Mutations in a Helical Minibinder Against a Muscle Fatty Acid-Binding Protein from Elateroidea

The target is the muscle fatty acid-binding protein from Elateroidea, and the binder is an 84-residue minibinder.

Target sequence: MALDAFLGKKYKLESSENFDEYLKAIGVNIMLRKVANTASPVVELTKSGDQYTISSVTTFRTIVVSFKDGVEFETDTVDGRKVKSTITVDGTTLHEVQKDASGKEHTIDRLFSENEIKMVLKYDDIVCIRIYKSQ

Starting binder sequence: GFEEKLEARLKGLSKKERKEVLQEELDKLLDRLERLQRFKQRTRRYLDKRGVSRRMKERIVAFIEAPQDAVIMRTFFTQKLLEQ

This is the structural model for those sequences.
Amino acid sequence: MALDAFLGKKYKLESSENFDEYLKAIGVNIMLRKVANTASPVVELTKSGDQYTISSVTTFRTIVVSFKDGVEFETDTVDGRKVKSTITVDGTTLHEVQKDASGKEHTIDRLFSENEIKMVLKYDDIVCIRIYKSQ
Amino acid sequence: GFEEKLEARLKGLSKKERKEVLQEELDKLLDRLERLQRFKQRTRRYLDKRGVSRRMKERIVAFIEAPQDAVIMRTFFTQKLLEQ
Repeated sequence: MALDAFLGKKYKLESSENFDEYLKAIGVNIMLRKVANTASPVVELTKSGDQYTISSVTTFRTIVVSFKDGVEFETDTVDGRKVKSTITVDGTTLHEVQKDASGKEHTIDRLFSENEIKMVLKYDDIVCIRIYKSQ
Repeated sequence: GFEEKLEARLKGLSKKERKEVLQEELDKLLDRLERLQRFKQRTRRYLDKRGVSRRMKERIVAFIEAPQDAVIMRTFFTQKLLEQ
């Protein structure tokens, strides 16, 4: 698996564009948006058997998501709402589709390379780009 | 520290006064977070234009992020008190 070359590597957020607009559009309140806009998470992908785990670590929160390629699971948004998520592996890209309780969808693509992860979050006509650099 | 000073400010206040003090403090903290985020963004753009090495850029940004983390923790503490 091409993605396996990047397992265990840590990437720290270096830049973010349109993140506040994205969070506002999906309904995140202003306090959480201001905290999230300021945070610089460290992300790591690991794998055990056929199960992947993405961790995202800040000083105030650790978010851990575990999934199997193409298998729907339940997870929380940054503000604690329940969503259904499916993450698929395509080469060095993780493609995520999240559906809320109303069936409304948004996508999160994570493009891995040796030096960075490019994260592209899409909701309606909003495109948010977040760049994480290898540590 | 911050927590003890804030709790001391709340002693003897009515329920309404307590909420007003906490909301005012929360607003100040949120404004500081916005200013820190903007400062960090401007600093990164400046360092990129100057061609500063990645290692030096990381060191400078880490210096900014330490006070940022403290403000984040104070924001969560203040919000928790407001929810009581």

Every structure and every change in binding described here was computed by a model that judges predicted interfaces; nothing was measured.

1. The first variant, built on the starting design, carried two mutations, Lys40 to Arg and Gln79 to Asn. Binder Lys40, in helix 2, hydrogen-bonded to the target's Ser40 and to the backbone of its Thr38. Binder Gln79, in helix 3, packed against target Met31. Together the mutations were predicted to hurt binding badly, and the starting design remained the current lead. The model no longer placed the binder with confidence, so there are no new contacts to read. Both replacements are polar and Arg keeps the positive charge, so simple chemistry does not explain the size of the drop.

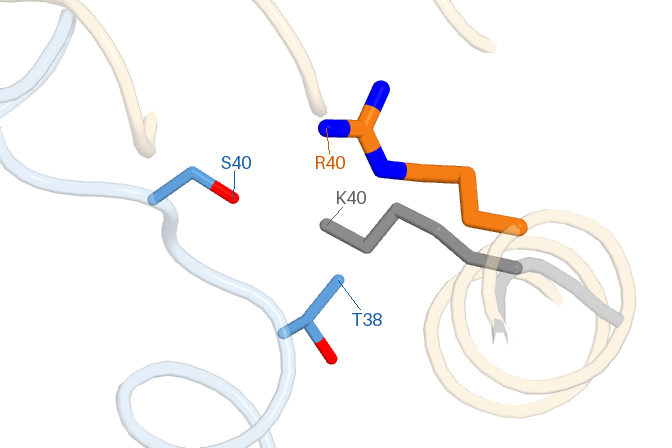
Lys40 to Arg, with the old side chain in gray, the new one in orange and target residues Thr38 and Ser40 in blue, laid onto the earlier design's pose. The close-ups each come from a single predicted structure, whose polar contacts are dashed; the text counts only contacts that most of the models share.

2. The next variant combined Leu30 to Phe with Gln37 to Asn, both in helix 2. Leu30 packed on target Met31 and Lys34, and Gln37 packed on target Thr38. Predicted binding of the target remained comparable, and the lead did not change. Phe30 covered the same two residues, while Asn37 made only slight contact with target Asn37 and Thr38. Binder Lys57 gained a salt bridge to target Glu14, but Lys40, Glu65 and Gln68 each lost a hydrogen bond. These gains and losses may roughly have cancelled.

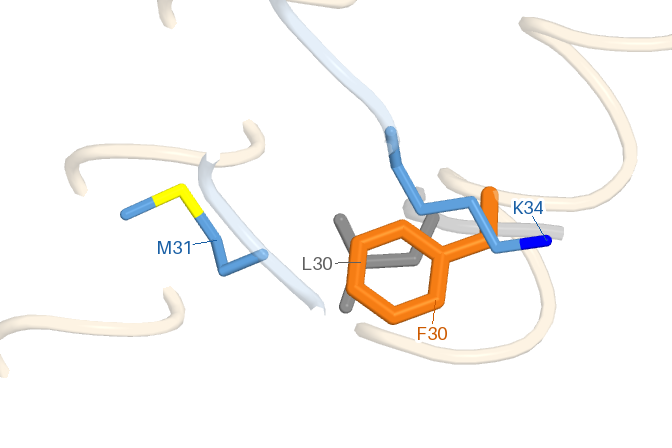
Leu30 to Phe beside target residues Met31 and Lys34.

3. Leu26 to Phe and Gln41 to Gly came next, again in helix 2. Both old residues sat at the margin of the interface, Leu26 grazing target Met31 and Gln41 grazing target Ser16. The binder bearing both was predicted to fall far short of the current lead, which was kept. The model found no reliable placement for it. One possible reason is that the bulkier Phe ring did not fit at position 26, though the Gly may have contributed.

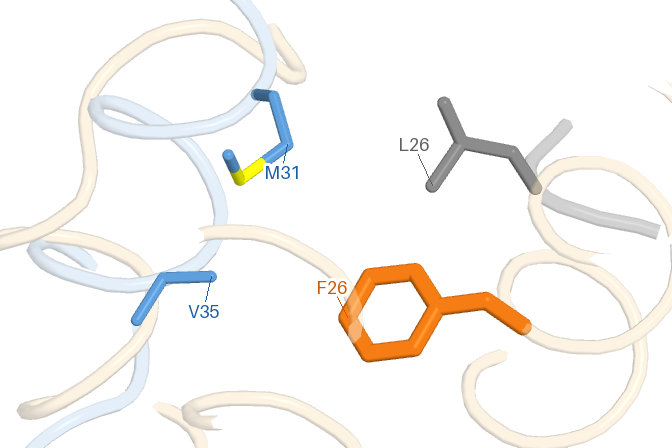
Leu26 to Phe near target residues Met31 and Val35, laid onto the earlier design's pose.

4. This variant carried Arg44 to His, Glu65 to Ala and Ile72 to Met. Arg44, in helix 2, packed on target Glu14 and hydrogen-bonded to its backbone. Glu65, in helix 3, formed a salt bridge with target Lys12 and a hydrogen bond with target Ser40. Ile72, also in helix 3, packed on target Val35 and Phe60. With all three in place, predicted binding went down sharply, and the lead stood. His44 still packed on Glu14, and Met72 reached Thr38 and Ala39 as well as the original pair, but Ala65 touched nothing steadily. Ala has no charge to offer Lys12, which may account for part of the loss.

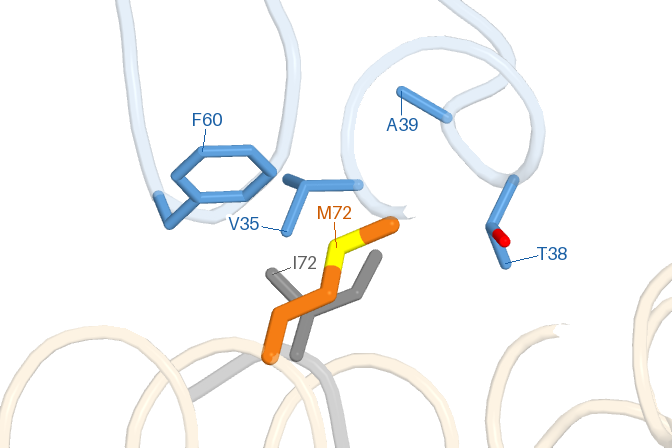
Ile72 to Met among target residues Val35, Thr38, Ala39 and Phe60.

5. Leu30 to Lys was paired with Phe76 to Met. Leu30 packed on target Met31 and Lys34; Phe76, in helix 3, packed on target Met31, Val35 and Phe60. The pair seemed, by the model's estimate, to hurt binding severely, so the lead was unchanged. No trustworthy pose emerged. Lys30 would bring a positive charge close to the target's own Lys34, a likely source of repulsion, but the share owed to Met76 is unknown.

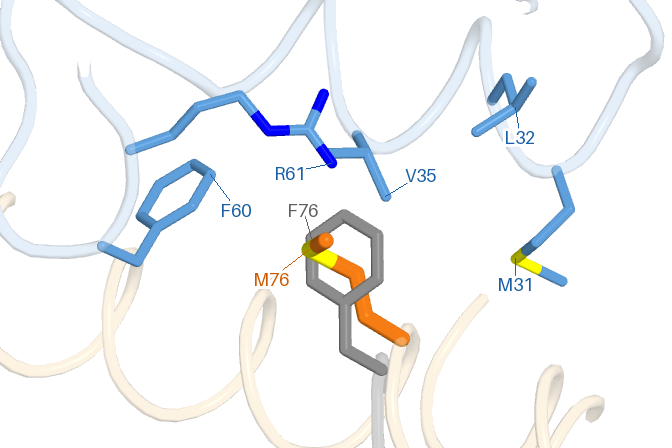
Phe76 to Met among target residues Met31, Leu32, Val35, Phe60 and Arg61.

6. Arg44 to Asn and Ile72 to Leu were tried together. Arg44 packed on target Glu14 and hydrogen-bonded to its backbone, while Ile72 packed on target Val35 and Phe60. Predicted binding of the target deteriorated greatly, and the lead was retained. The model could not settle on a pose. Asn lacks the positive charge that suits Glu14, which may have mattered; Leu is as greasy as Ile, but differently shaped.

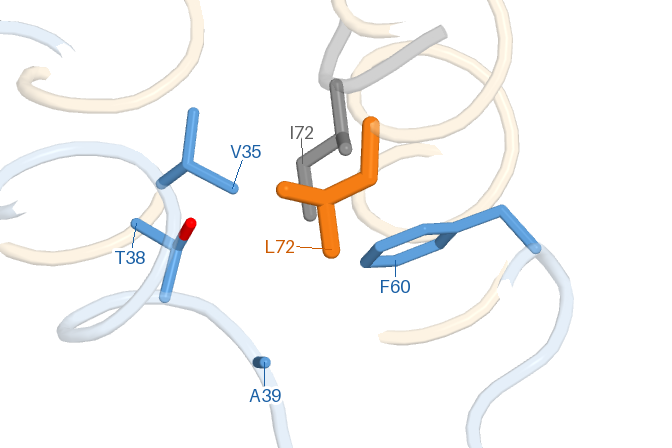
Ile72 to Leu among target residues Val35, Thr38, Ala39 and Phe60.

7. Three mutations followed: Glu34 to Asp in helix 2, and Pro67 to Arg and Met73 to Gln in helix 3. Glu34 formed a salt bridge with target Lys34, Pro67 made no lasting contact, and Met73 packed on target Phe60. The binder bearing all three was predicted to outperform the current lead, and it became the new one. Asp34 kept the salt bridge and also packed on Lys34. Arg67 stayed clear of the target, Gln73 only brushed Thr59 and Phe60, and binder Gln68 lost its hydrogen bond to the Thr38 backbone. The closer engagement of Lys34 may have helped, but the three effects cannot be separated.

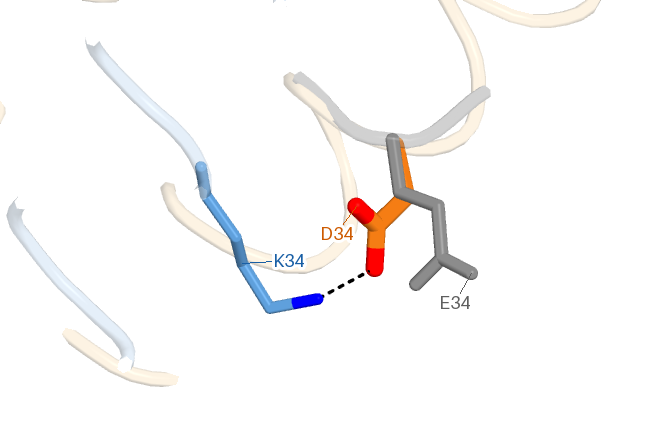
Glu34 to Asp beside target residue Lys34.

8. On the new lead, Leu33 to Lys, Glu65 to Asp and Ile72 to Ala were introduced together. Leu33, in helix 2, packed on target Lys34, Val35 and Thr38. Glu65 bonded to target Lys12 and Ser40, and Ile72 packed on target Val35, Thr38 and Phe60. With these changes, predicted binding went down by a wide margin, and the lead held. The modelled complex was too uncertain to interpret. Lys33 would put a second positive charge next to target Lys34, a plausible contributor.

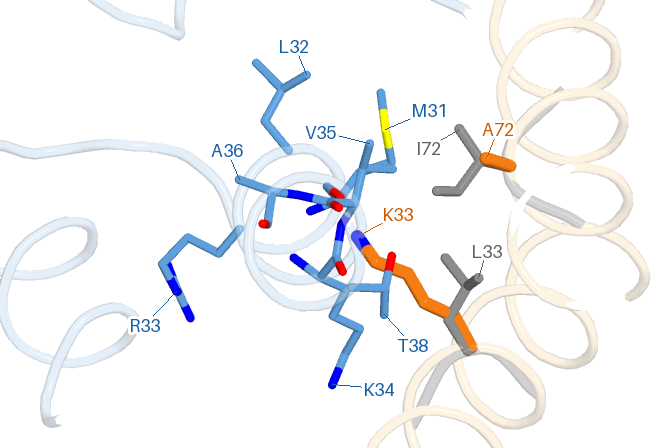
Leu33 to Lys and Ile72 to Ala, laid onto the earlier design's pose, with target residues Met31, Leu32, Arg33, Lys34, Val35, Ala36 and Thr38.

9. Lys40 to Ile and Gln79 to His were next. In this lead, Lys40 hydrogen-bonded to target Ser40, and Gln79 packed on target Met31. The two mutations seemed, in the prediction, to hurt binding heavily, and the lead was not replaced. His79 still packed on Met31, and binder Arg44 gained a salt bridge with target Glu14, but Ile40 had no stable contact. The Ile side chain cannot hydrogen-bond to Ser40, which may be part of the cost.

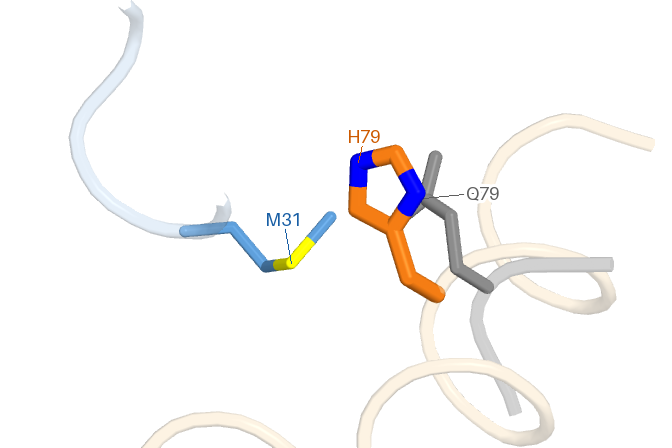
Gln79 to His beside target residue Met31.

10. Glu65 to Asp returned, now with Ile72 to Glu. Glu65 held target Lys12 and Ser40, and Ile72 packed on target Val35, Thr38 and Phe60. Predicted binding deteriorated markedly, leaving the lead in place. The model offered no dependable interface. A charged Glu is poorly suited to the greasy surface of Val35 and Phe60, though the shorter Asp65 could also have played a part.

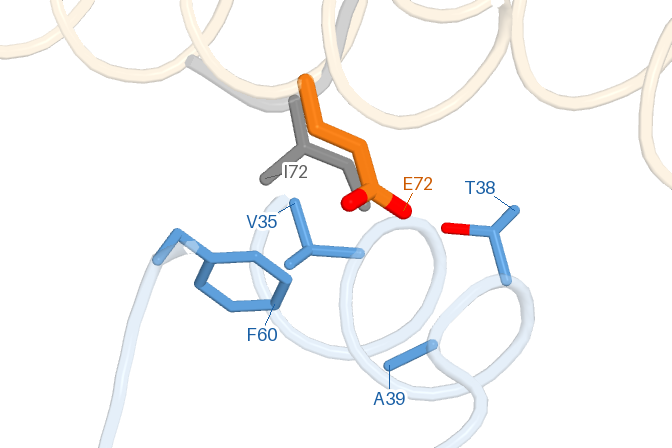
Ile72 to Glu, laid onto the earlier design's pose, with target residues Val35, Thr38, Ala39 and Phe60.

11. Leu30 to Phe was tried again, this time with Phe76 to Tyr. Leu30 packed on target Met31 and Lys34, and Phe76 on target Met31, Val35 and Phe60. The binder bearing both was predicted to perform like the current lead, which was kept. Phe30 added contact with target Ile30, Tyr76 kept all three of its neighbors, and Arg44 gained a salt bridge with Glu14. Tyr preserves the aromatic ring, which may be why position 76 accepted it.

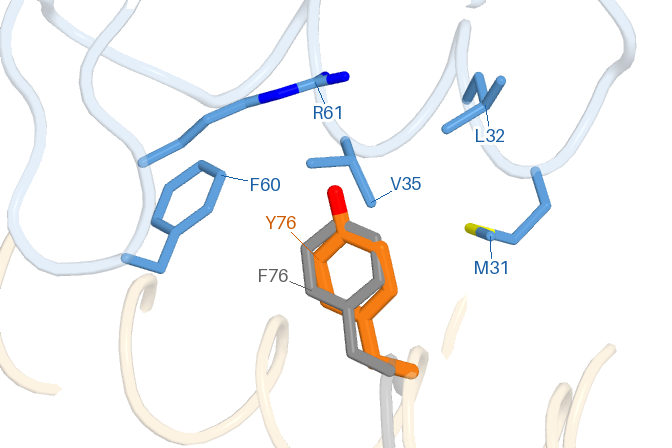
Phe76 to Tyr among target residues Met31, Leu32, Val35, Phe60 and Arg61.

12. Leu30 to Phe now came with Gln79 to Asn. Leu30 packed on target Met31 and Lys34, and Gln79 on target Met31. With this pair, predicted binding went up, and the variant became the new lead. Phe30 packed on Ile30, Met31 and Lys34, Asn79 stayed on Met31, and Arg44 formed a salt bridge with Glu14. The larger aromatic surface at position 30 may have helped, but the same contacts appeared in the previous variant without a gain, so the contacts alone do not explain the result.

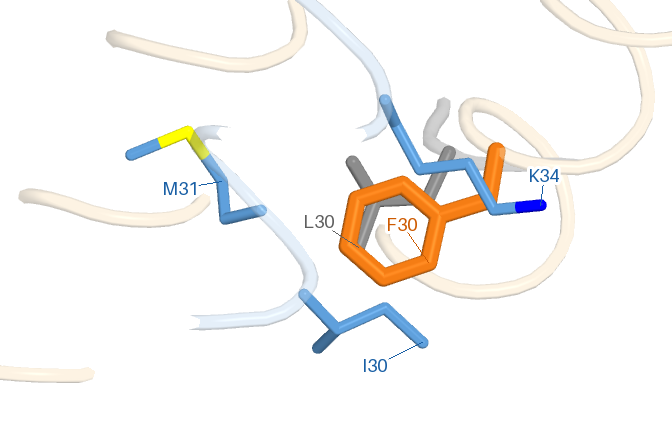
Leu30 to Phe among target residues Ile30, Met31 and Lys34.

13. Ala62 to Gly was combined with Asn79 to Gln, restoring the original residue at 79. Ala62, in helix 3, made no steady contact, and Asn79 packed on target Met31. The two changes seemed, on the model's reckoning, to hurt binding plainly, and the lead stayed. Gln79 still packed on Met31 and Gly62 still touched nothing, so the contacts do not account for the drop. Gly tends to loosen a helix, which is one possibility.

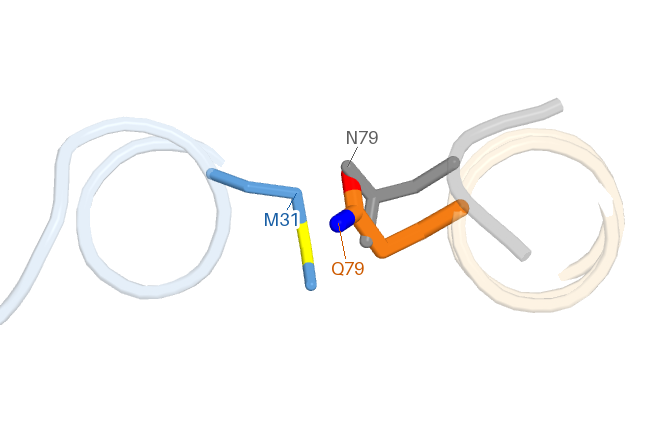
Asn79 to Gln beside target residue Met31.

14. Arg32 to Glu, in helix 2, joined Arg54 to Tyr, in helix 3. Arg32 had no lasting contact, while Arg54 formed a salt bridge with target Glu14. Predicted binding of the target improved, and this variant became the new lead. Tyr54 packed on target Gln135, and Glu32 remained off the target. Binder Lys57 took up a salt bridge with Glu14 and binder Glu58 one with Lys12, although Arg44 now lay near the like-charged Lys12. The new salt bridges may outweigh the lost one.

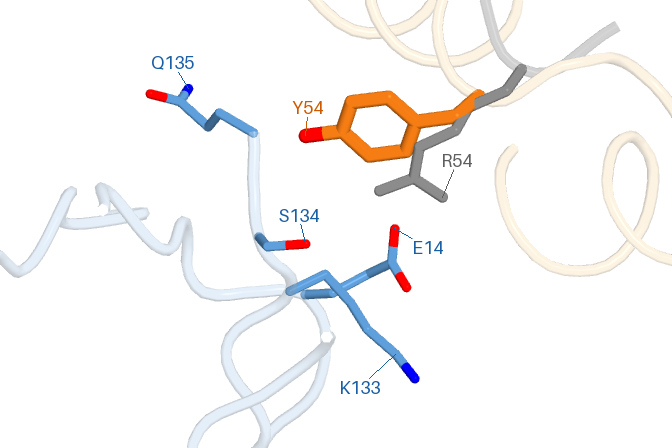
Arg54 to Tyr among target residues Glu14, Lys133, Ser134 and Gln135.

15. Leu10 to Val, Leu26 to Phe and Lys40 to Arg were made together. Leu10, in helix 1, and Leu26 had no steady contact, and Lys40 hydrogen-bonded to target Ser40. The binder bearing them was predicted to lag far behind the current lead, which was kept. Its placement was too doubtful to yield contacts. Phe26 may again have been too bulky, though this variant does not isolate it.

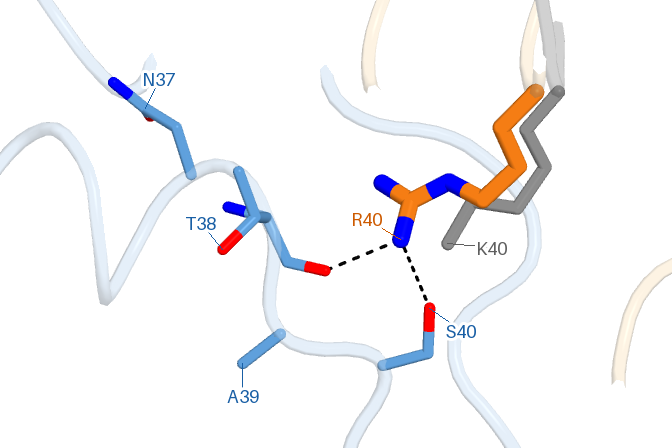
Lys40 to Arg among target residues Asn37, Thr38, Ala39 and Ser40.

16. This variant combined Gln37 to Asn, Lys40 to Arg and Phe76 to Leu. Gln37 hydrogen-bonded to the backbone of target Asn37, Lys40 bonded to target Ser40, and Phe76 packed on target Met31, Val35 and Phe60. With all three, predicted binding stayed put, and so did the lead. Asn37 made only light contact and Leu76 lost Val35, but Arg40 bonded to both Ser40 and the Thr38 backbone. That extra bond may have offset the losses.

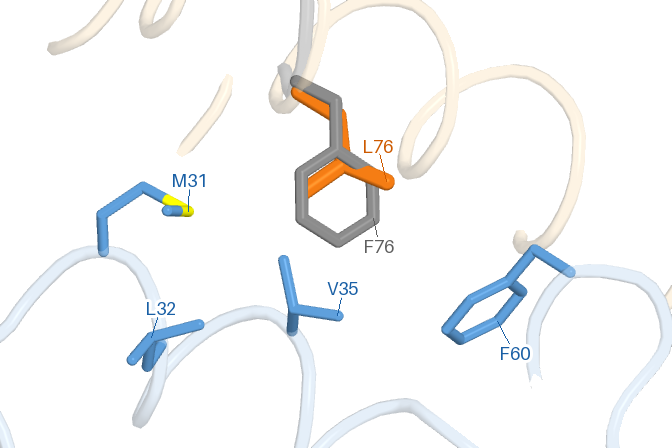
Phe76 to Leu among target residues Met31, Leu32, Val35 and Phe60.

17. Leu26 to Phe and Lys40 to Arg were then tried as a pair. Leu26 had no steady contact, and Lys40 hydrogen-bonded to target Ser40. Together they seemed, by prediction, to hurt binding greatly, and the lead was unchanged. Arg40 again bonded to Ser40 and the Thr38 backbone, while Phe26 merely skimmed Met31 and Asp34 no longer packed on Lys34. Since Arg40 had just been tolerated in other company, suspicion falls on the bulk of Phe26.

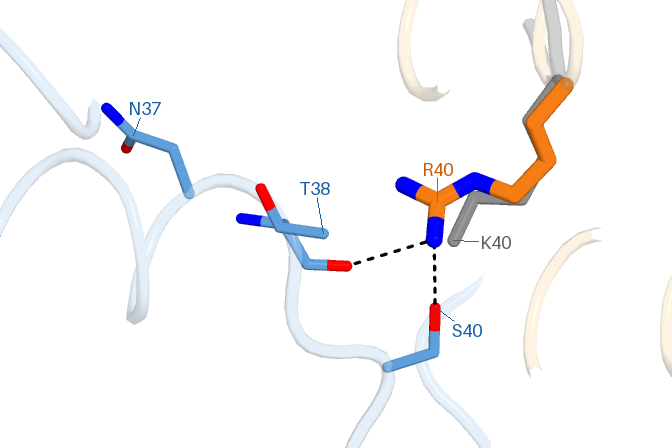
Lys40 to Arg among target residues Asn37, Thr38 and Ser40.

18. Leu33 to Tyr, Glu65 to Pro and Gln73 to Lys were introduced together. Leu33 packed on target Lys34 and Thr38, Glu65 bonded to target Lys12 and Ser40, and Gln73 lightly touched target Phe60. Predicted binding deteriorated drastically, and the lead stood. The model gave no reliable pose. Pro tends to disrupt a helix and cannot replace the charge of Glu65, so it is a likely contributor, but not an isolated one.

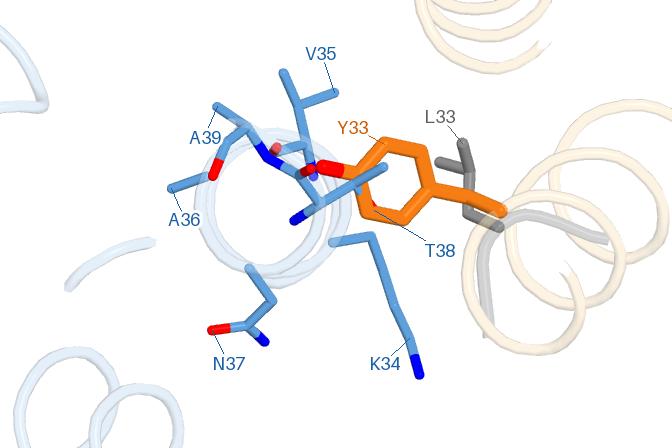
Leu33 to Tyr, laid onto the earlier design's pose, with target residues Lys34, Val35, Ala36, Asn37, Thr38 and Ala39.

The best design overall was the variant with Glu32 and Tyr54, which also carried Phe30, Asp34, Arg67, Gln73 and Asn79 from earlier leads. It was predicted to bind far better than the starting design, with a confidently modelled interface.

Final binder sequence: GFEEKLEARLKGLSKKERKEVLQEELDKLFDELDRLQRFKQRTRRYLDKRGVSYRMKERIVAFIEARQDAVIQRTFFTNKLLEQ

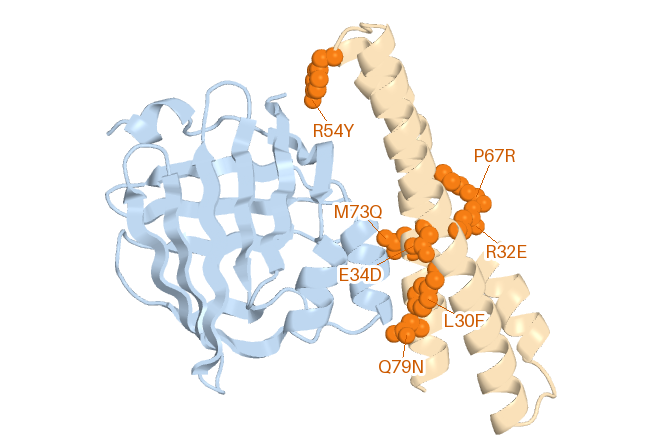
The whole final complex, with the target in pale blue, the binder in pale orange and the side chains that differ from the start shown as orange spheres.

What this target wants from a binder, as far as the predictions show, is a greasy center ringed by matched charges. Ile72 and Phe76 cover target Val35 and Phe60. The predictions favor keeping Ile72, since variants with Met, Leu, Ala or Glu there all fared far worse, though always alongside other mutations. Position 76 looks more forgiving: Tyr and Leu were tolerated in combination. At position 30 an aromatic Phe suits Met31 and Lys34, whereas Lys appeared in a poor variant. Leu33 is best left alone, with the same caution about companions.

Around that center, the predictions favor an acid at position 34 facing target Lys34, Glu65 facing Lys12 and Ser40, and basic residues at 44 and 57 near Glu14. Every variant that altered Glu65 or Arg44 did much worse, but none tested either alone. Position 40 wants a side chain that can hydrogen-bond to Ser40; Lys serves, and Arg can in some settings. Tyr54 and Asn79 belong to improved combinations, without individual proof. The clearest thing to avoid is Phe at position 26, which accompanied a large predicted loss each time it was tried.